The target is a sulfurtransferase from unclassified Hydrogenophilales: MFIRQATFYHWRSTMSITVNGKTLETDAAGFLVNPNDWSDEVADVLVKEHEKAGHKPLNETARGLIGFFREHYEEKLTHPSMNDLVNELGKHPGESFSDAEAYKKFLYDMFPHGPVQMLCKLAGLPNPGVENQS

The starting design is a 65-residue minibinder: NLKEAIQQAIRVKLFKLLRILEDRIEAQGGSPKKEKRIKELRQILRKSVSFETNAEVFEEIIALA

Computed backbone of the complex, before any changes:
Amino acid sequence: MFIRQATFYHWRSTMSITVNGKTLETDAAGFLVNPNDWSDEVADVLVKEHEKAGHKPLNETARGLIGFFREHYEEKLTHPSMNDLVNELGKHPGESFSDAEAYKKFLYDMFPHGPVQMLCKLAGLPNPGVENQS
Amino acid sequence: NLKEAIQQAIRVKLFKLLRILEDRIEAQGGSPKKEKRIKELRQILRKSVSFETNAEVFEEIIALA
């Protein structure tokens, strides 16, 4: 009788989502392991999982921010800053915002645990993790 | 390495061009056929980082412009 030593190395916590019959690996917080796996269909699944976890359903403006995050990442290789987010919200005529604090209020009402981190997750971007101070 | 950095730099610019093209099409009243192809080209760029893929996507952008 032989004992496979490698079997013990394969015991690990893995998370995944299923999109169109394909299994995509995520980390424990639900972030895609491979950002290149993201698509509109993957985003729809991530939004459904977000809502199933008890988070507030996304309105149309918040859903549009996912696309903004994705395009920003693909063009600049990093996630938008909070200032980038506020500037993007100022371009949406369907939301009435009086100043920068109103934009931030909307963002934290939609994403109480952190708009940047949650939008990165839904846009298939790397987990931003601990914020660097600058 | 330098080769991979150049491939990524071109890929980044192709994503920018696809966004600009998409914005132009939307401003002209939209085109479902072109918008669908732009989505497909983005997915091609997501799945591959190569000069061959970059060149193919660039040719398609020119054809859609």

The site on the target is largely acidic. Its helices supply Asp37, Asp40, Glu71, Glu74 and Glu75, along with Asn36 and Arg70, while loops add Trp38, Ser39 and Leu77. The binder meets this surface with its first two helices. All structures and outcomes here are model predictions, and none has been checked by experiment.

Each trial places mutations in the running best, initially the starting design, and is compared with it. Mutated residues always belong to the binder.

Trial 1 is Arg42Phe + Arg46Met, on the second helix. Arg42 forms a salt bridge with target Glu71, while Arg46 forms one with Glu74, rests against Trp38 and lies near the like-charged Arg70. Predicted binding is much weaker, and no reliable pose emerges. Hydrophobic side chains cannot pair with carboxylates, a likely cause, though the mutations cannot be judged separately.

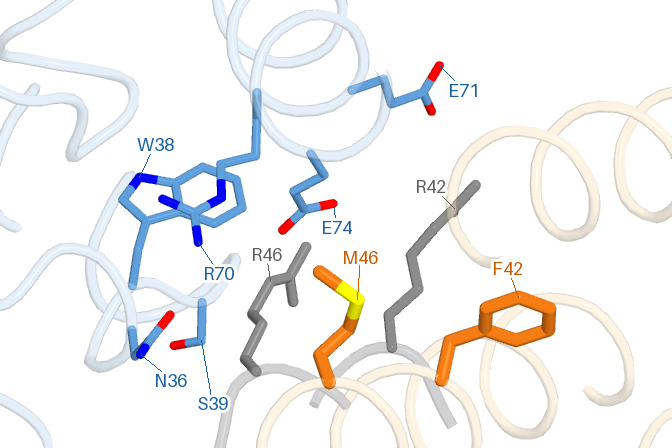
Arg42Phe + Arg46Met laid onto the earlier pose near target Trp38, Glu71 and Glu74, with old side chains gray, new ones orange and target residues blue. Here and below, any dashes link polar atoms that lie close in one sampled model; the discussion ignores those that don't recur across predictions.

Trial 2, Arg19Trp, replaces a first-helix arginine that lies against target Glu75 and forms a salt bridge with it. The mutation is predicted to be strongly deleterious. The binder cannot be placed with confidence, suggesting that a large aromatic surface is no substitute for the charge pair.

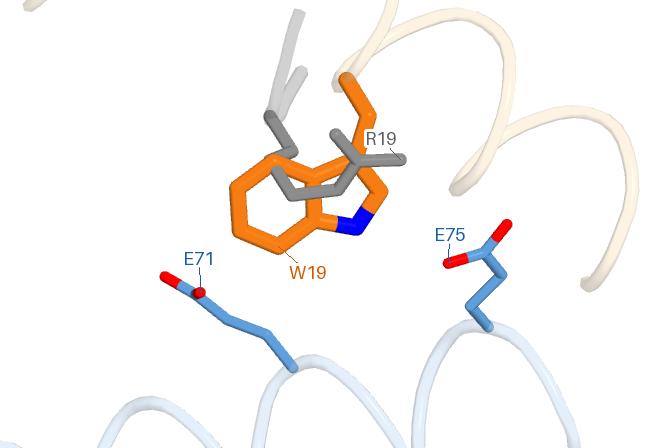
Arg19Trp with target Glu71 and Glu75.

Trial 3 combines Phe15Met + Gln43Phe. Phe15 leans on target Glu74, and Gln43 only grazes the stretch from Asn36 to Ser39. The variant comes out far behind in the prediction. Met15 still meets Glu74 and Phe43 settles against target Ser39, but binder Lys47 loses its salt bridge to Asp37. A bulky ring may suit this polar stretch poorly, though Met15 could also be responsible.

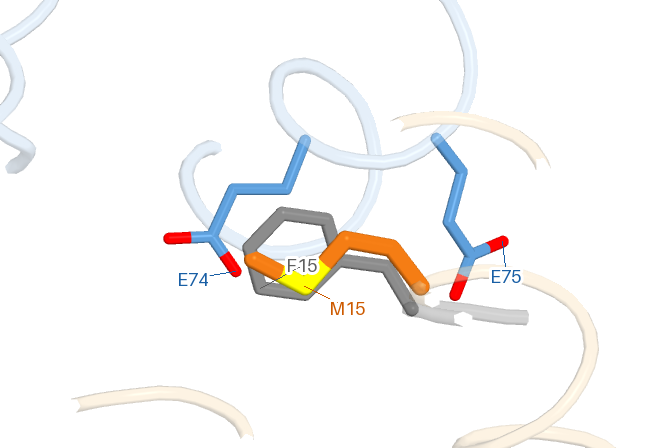
Phe15Met with target Glu74 and Glu75.

In trial 4, Val12Asn + Lys16Pro changes a valine touching target Glu75 and Leu77 and a lysine lying along Glu75. The modelled interaction gets weaker. Pro16 keeps its contact, but Asn12 only brushes Glu74 and Leu77. Binder Phe15, Arg19 and Gln43 gain contacts with Glu75, Glu71 and Asp40, respectively, while the Lys47 salt bridge disappears. Looser packing and the strain of proline in a helix may outweigh those gains.

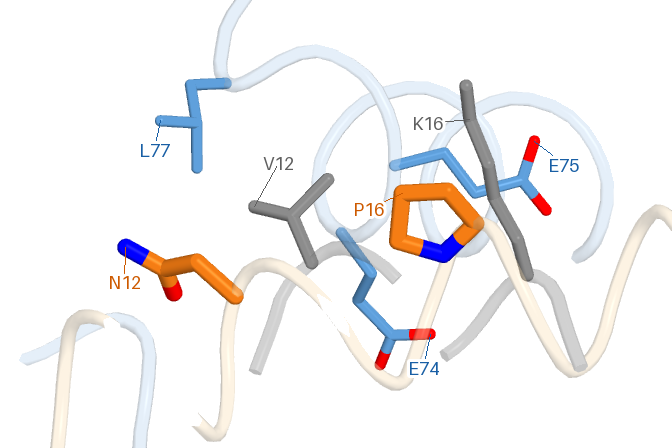
Val12Asn + Lys16Pro with target Glu74, Glu75 and Leu77.

Trial 5, Phe15Arg + Arg46Asn, alters both the ring resting on target Glu74 and the arginine paired with it. Predicted binding is far weaker, with no trustworthy pose. Positive charge at a new position evidently does not make up for losing both the ring and the original salt bridge.

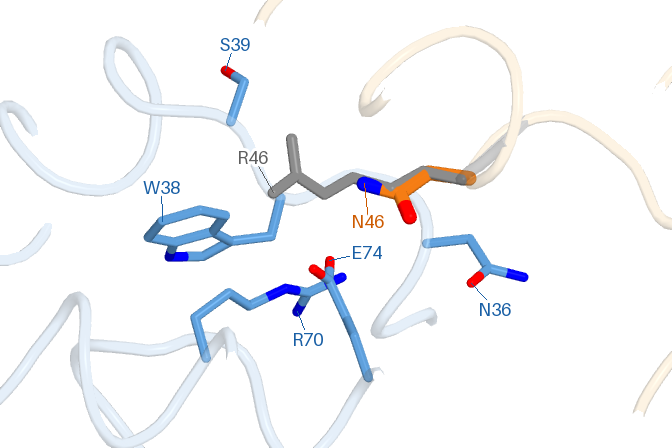
Arg46Asn laid onto the earlier pose near target Trp38, Arg70 and Glu74.

Trial 6 makes Arg11Gln + Val12Ile. Arg11 hydrogen-bonds to target Asn36, and Val12 sits against Glu75 and Leu77. The pair is predicted to be deleterious. Gln11 finds no lasting partner, while Ile12 keeps the valine's contacts. The lost hydrogen bond or the extra bulk could be the cause.

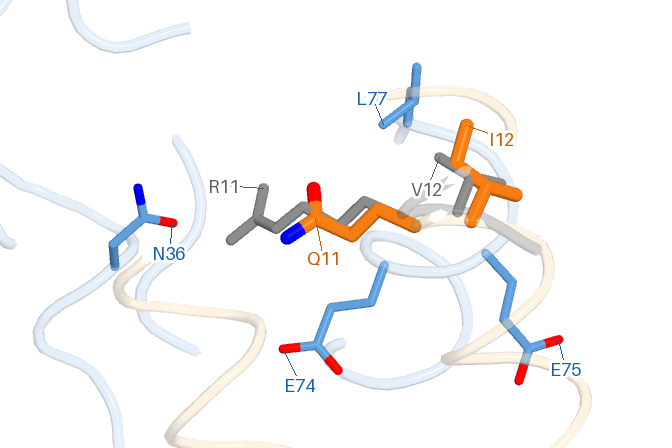
Arg11Gln + Val12Ile with target Asn36, Glu75 and Leu77.

Trial 7, Arg42His + Arg46His, returns to the arginines paired with target Glu71 and Glu74. The modelled interaction weakens, and the binder adopts a different pose. His42 hydrogen-bonds to and rests on target Asn34. His46 hydrogen-bonds to Asp27 and the Leu32 backbone, and packs against Asp27, Phe31 and Val33. Shorter and mostly uncharged, histidines probably cannot hold the original arrangement.

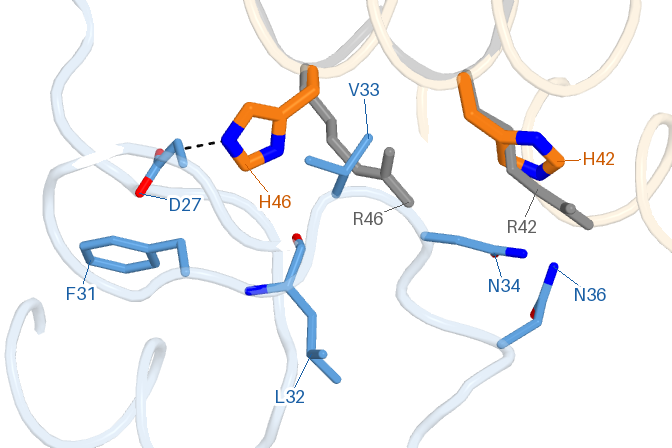
Arg42His + Arg46His, with the old binder laid onto the new pose near target Asp27, Phe31 and Asn34.

Trial 8 is Arg11Thr + Lys47His, affecting the hydrogen bond to target Asn36 and the salt bridge to Asp37. The change is predicted to be neutral, and the running best stays. Thr11 has no stable contact, but His47 hydrogen-bonds to the Asn36 backbone and binder Arg19 gains a salt bridge to Glu71. These gains may offset the losses, so neither original contact appears indispensable.

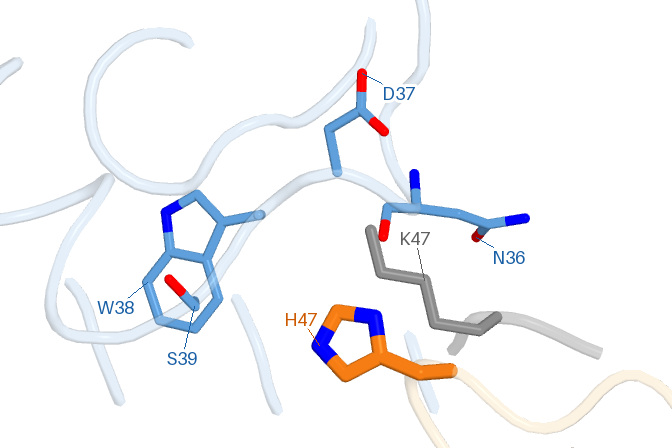
Lys47His with target Asn36, Asp37, Trp38 and Ser39.

In trial 9, Lys16Gly + Arg42Leu replaces side chains that meet target Glu75 and Glu71, respectively. This design falls far behind in the prediction and has no dependable pose. It carries less positive charge toward an acidic site, and glycine may also loosen the first helix.

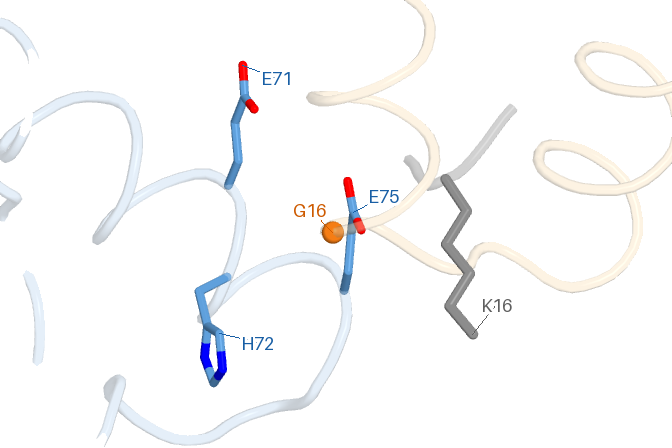
Lys16Gly laid onto the earlier pose near target Glu71, His72 and Glu75.

Trial 10, Arg19Glu, reverses the charge of the residue paired with target Glu75. Predicted binding becomes much weaker. No convincing pose is found, probably because attraction to the target's glutamates turns into repulsion.

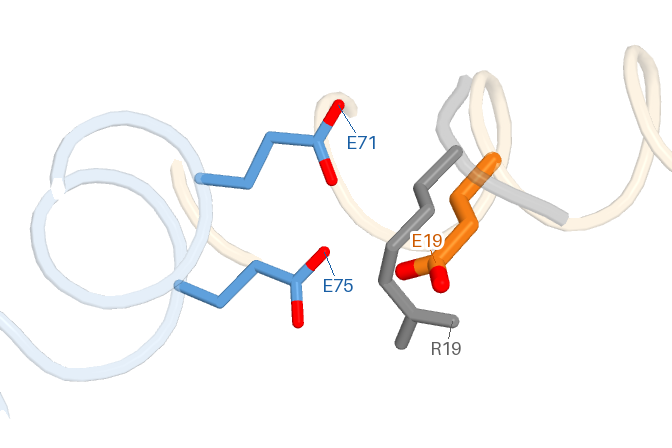
Arg19Glu with target Glu71 and Glu75.

Trial 11 tests Lys16Tyr, where the lysine lies against target Glu75 without a salt bridge. The modelled interaction is essentially unchanged, and the mutation is not kept. Tyr16 rests on the same glutamate, suggesting that this position supplies packing and can do without its charge.

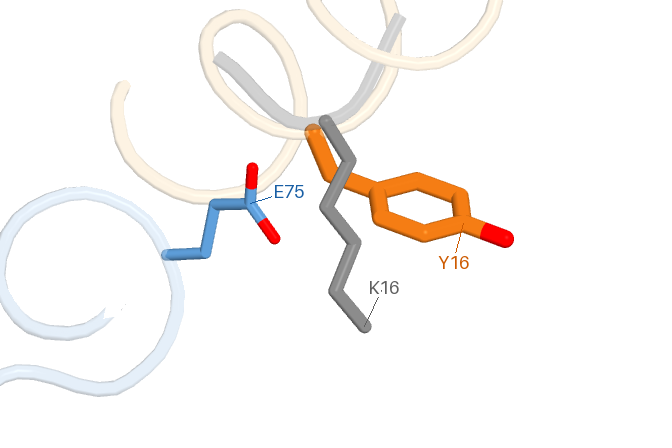
Lys16Tyr with target Glu75.

Trial 12 introduces Val12Ala + Asp23Glu, both on the first helix. Val12 touches target Glu75 and Leu77, whereas Asp23 has no persistent contact. The variant comes out ahead in the prediction and becomes the running best, carrying both mutations forward. Ala12 keeps the valine's partners, Glu23 stays out of the interface, and binder Arg42 loses its salt bridge to Glu71. The contacts do not explain the gain. Both new residues favor helices more than the old ones, which may help, but neither can be credited alone.

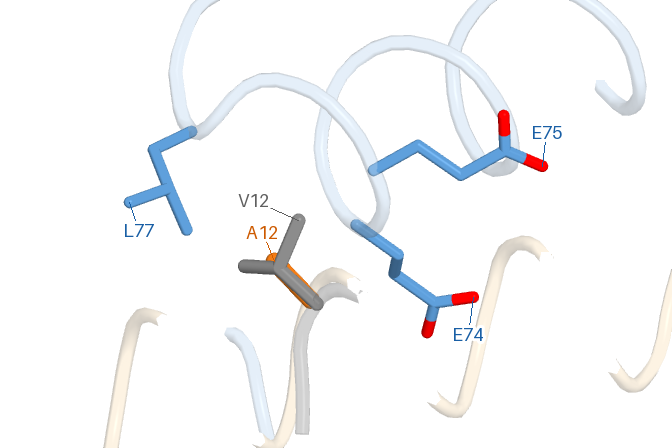
Val12Ala with target Glu74, Glu75 and Leu77.

Trial 13 applies Arg19Glu to the new running best, where Arg19 still pairs with target Glu75. It is again predicted to be strongly deleterious, with no reliable pose. The likely charge repulsion persists in this background.

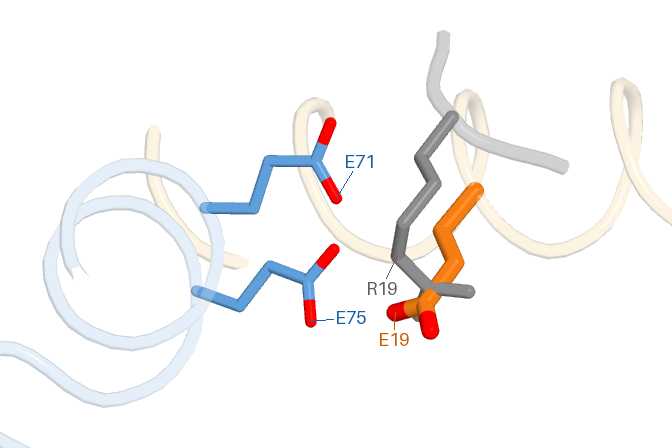
Arg19Glu with target Glu71 and Glu75.

Trial 14, Phe15Met + Lys16His, changes the neighbors resting on target Glu74 and Glu75. Predicted binding is weaker. Both contacts survive, and His16 even adds a hydrogen bond to Glu75, so the contacts offer no clear explanation. Met15 also appears in trial 3, hinting that the rigid ring fits better, but it is never tested alone.

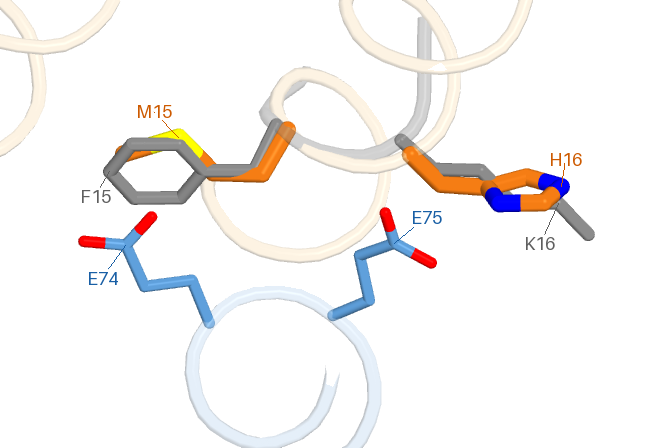
Phe15Met + Lys16His with target Glu74 and Glu75.

Trial 15 pairs Ala12Asn + Arg19Tyr. Ala12 sits against target Glu75 and Leu77, and Arg19 forms its salt bridge with Glu75. The modelled interaction gets much weaker, and the binder's placement is uncertain. Losing Arg19 could be enough, given the earlier trials, although Asn12 may contribute.

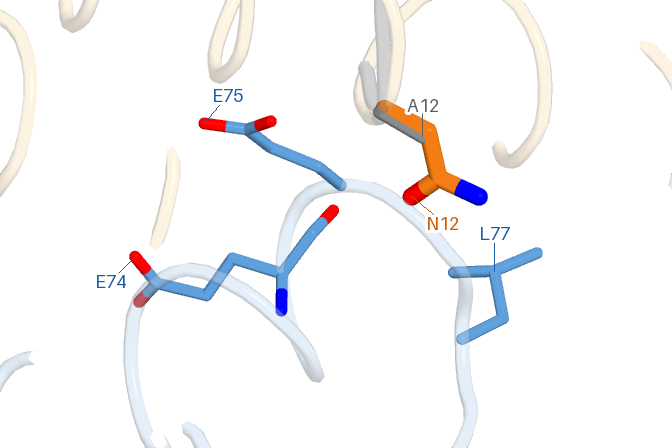
Ala12Asn laid onto the earlier pose near target Glu74, Glu75 and Leu77.

Trial 16, Asn54Gln, changes a third-helix residue with no lasting target contact. It is predicted to be beneficial and joins the running best. Gln54 makes no steady contact either, so any effect is presumably indirect, perhaps through glutamine's greater preference for helices.

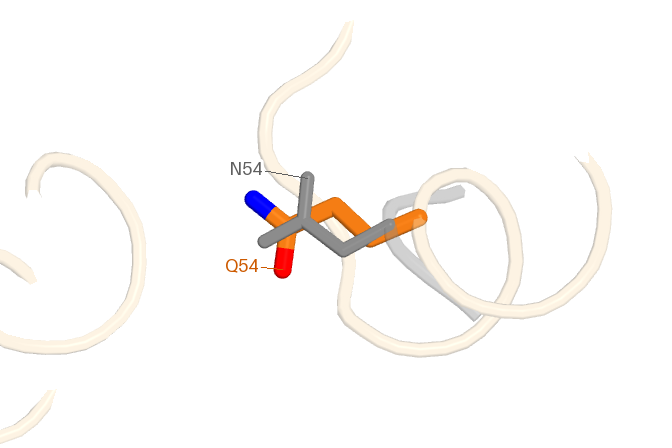
Asn54Gln, with no target residue close enough to be drawn.

Trial 17 is Arg19Tyr + Lys39Asn. Arg19 now lies against target Glu71 as well as pairing with Glu75, and binder Lys39 only skims Asp40. The design comes out far behind in the prediction. Tyr19 rests on Glu71 and hydrogen-bonds to Glu74 but leaves Glu75, and Asn39 has no stable partner. Binder Glu22 is no longer close to the like-charged Glu71, yet that relief and the new hydrogen bond apparently cannot replace the salt bridge.

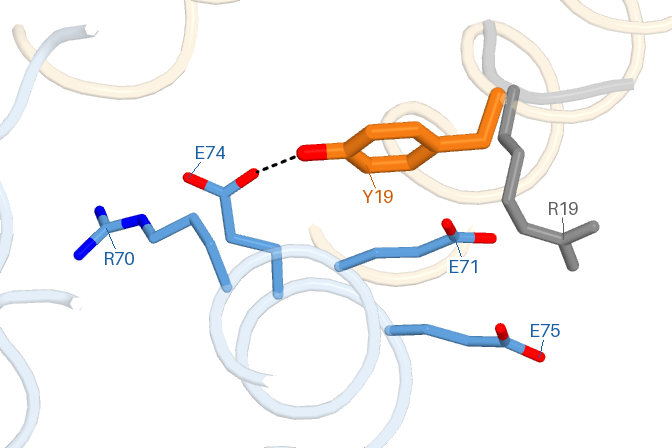
Arg19Tyr with target Arg70, Glu71, Glu74 and Glu75.

Trial 18, Ala12Arg, replaces an alanine that at this stage touches only target Glu75. Predicted binding gets weaker. Arg12 reaches Glu75 and Leu77 without forming a salt bridge. Binder Lys39 gains one with Asp40, while binder Lys47 comes near the like-charged target Lys22. The long side chain may shift the fit without putting its own charge to use.

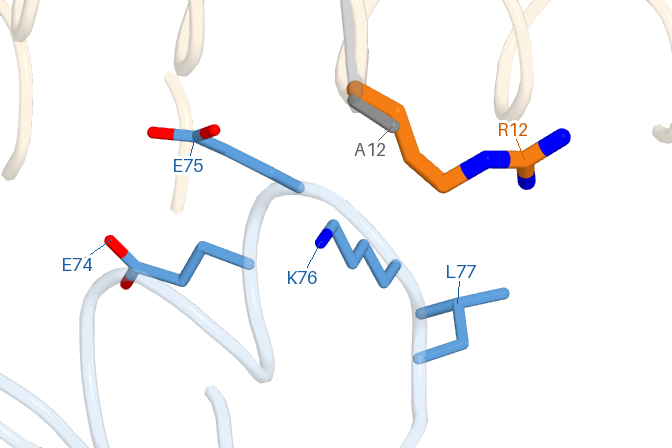
Ala12Arg with target Glu74, Glu75, Lys76 and Leu77.

Trial 19 makes Ala12Thr at the same spot beside target Glu75. The two designs come out about level in the prediction, so alanine stays. Thr12 touches Glu75 and Leu77, and binder Lys39 pairs with Asp40. A compact side chain seems to be tolerated here even when it is polar.

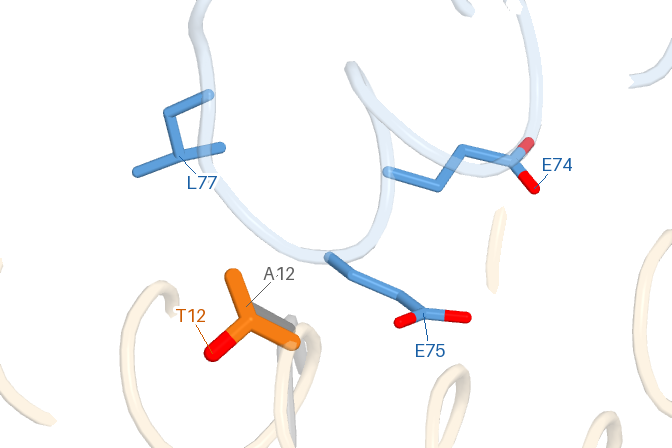
Ala12Thr with target Glu74, Glu75 and Leu77.

The best design overall carries Val12Ala + Asp23Glu + Asn54Gln. It has a confidently modelled interface and comes out far ahead of the start in the prediction.

Its sequence is: NLKEAIQQAIRAKLFKLLRILEERIEAQGGSPKKEKRIKELRQILRKSVSFETQAEVFEEIIALA

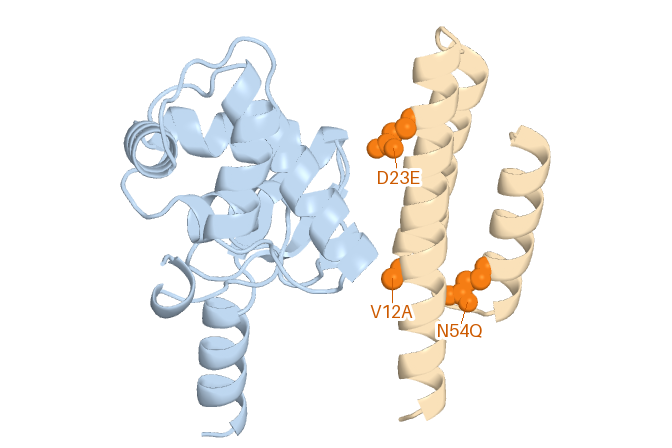
The whole final complex, with the target pale blue, the binder pale orange and side chains that differ from the start as orange spheres.

Against this target, the predictions favor long, positively charged side chains placed where they can pair with carboxylates. The clearest case is binder Arg19 at target Glu75, where every replacement fares far worse. Arg46, which meets target Glu74 and Trp38, also seems worth keeping, although it is only changed alongside other residues. The same caveat applies to binder Arg42, whose salt bridge is absent from the best design.

For packing, the predictions favor a compact residue such as alanine or threonine at binder position 12 and, more tentatively, phenylalanine at 15, while 16 accepts lysine or tyrosine. Binder Arg11 and Lys47 contact target Asn36 and Asp37 but appear replaceable. Helix-friendly residues away from the interface may also help. The predictions argue against acidic or aromatic residues at 19, arginine at 12 and removing both second-helix arginines at 42 and 46, and they suggest caution with proline or glycine in the first helix.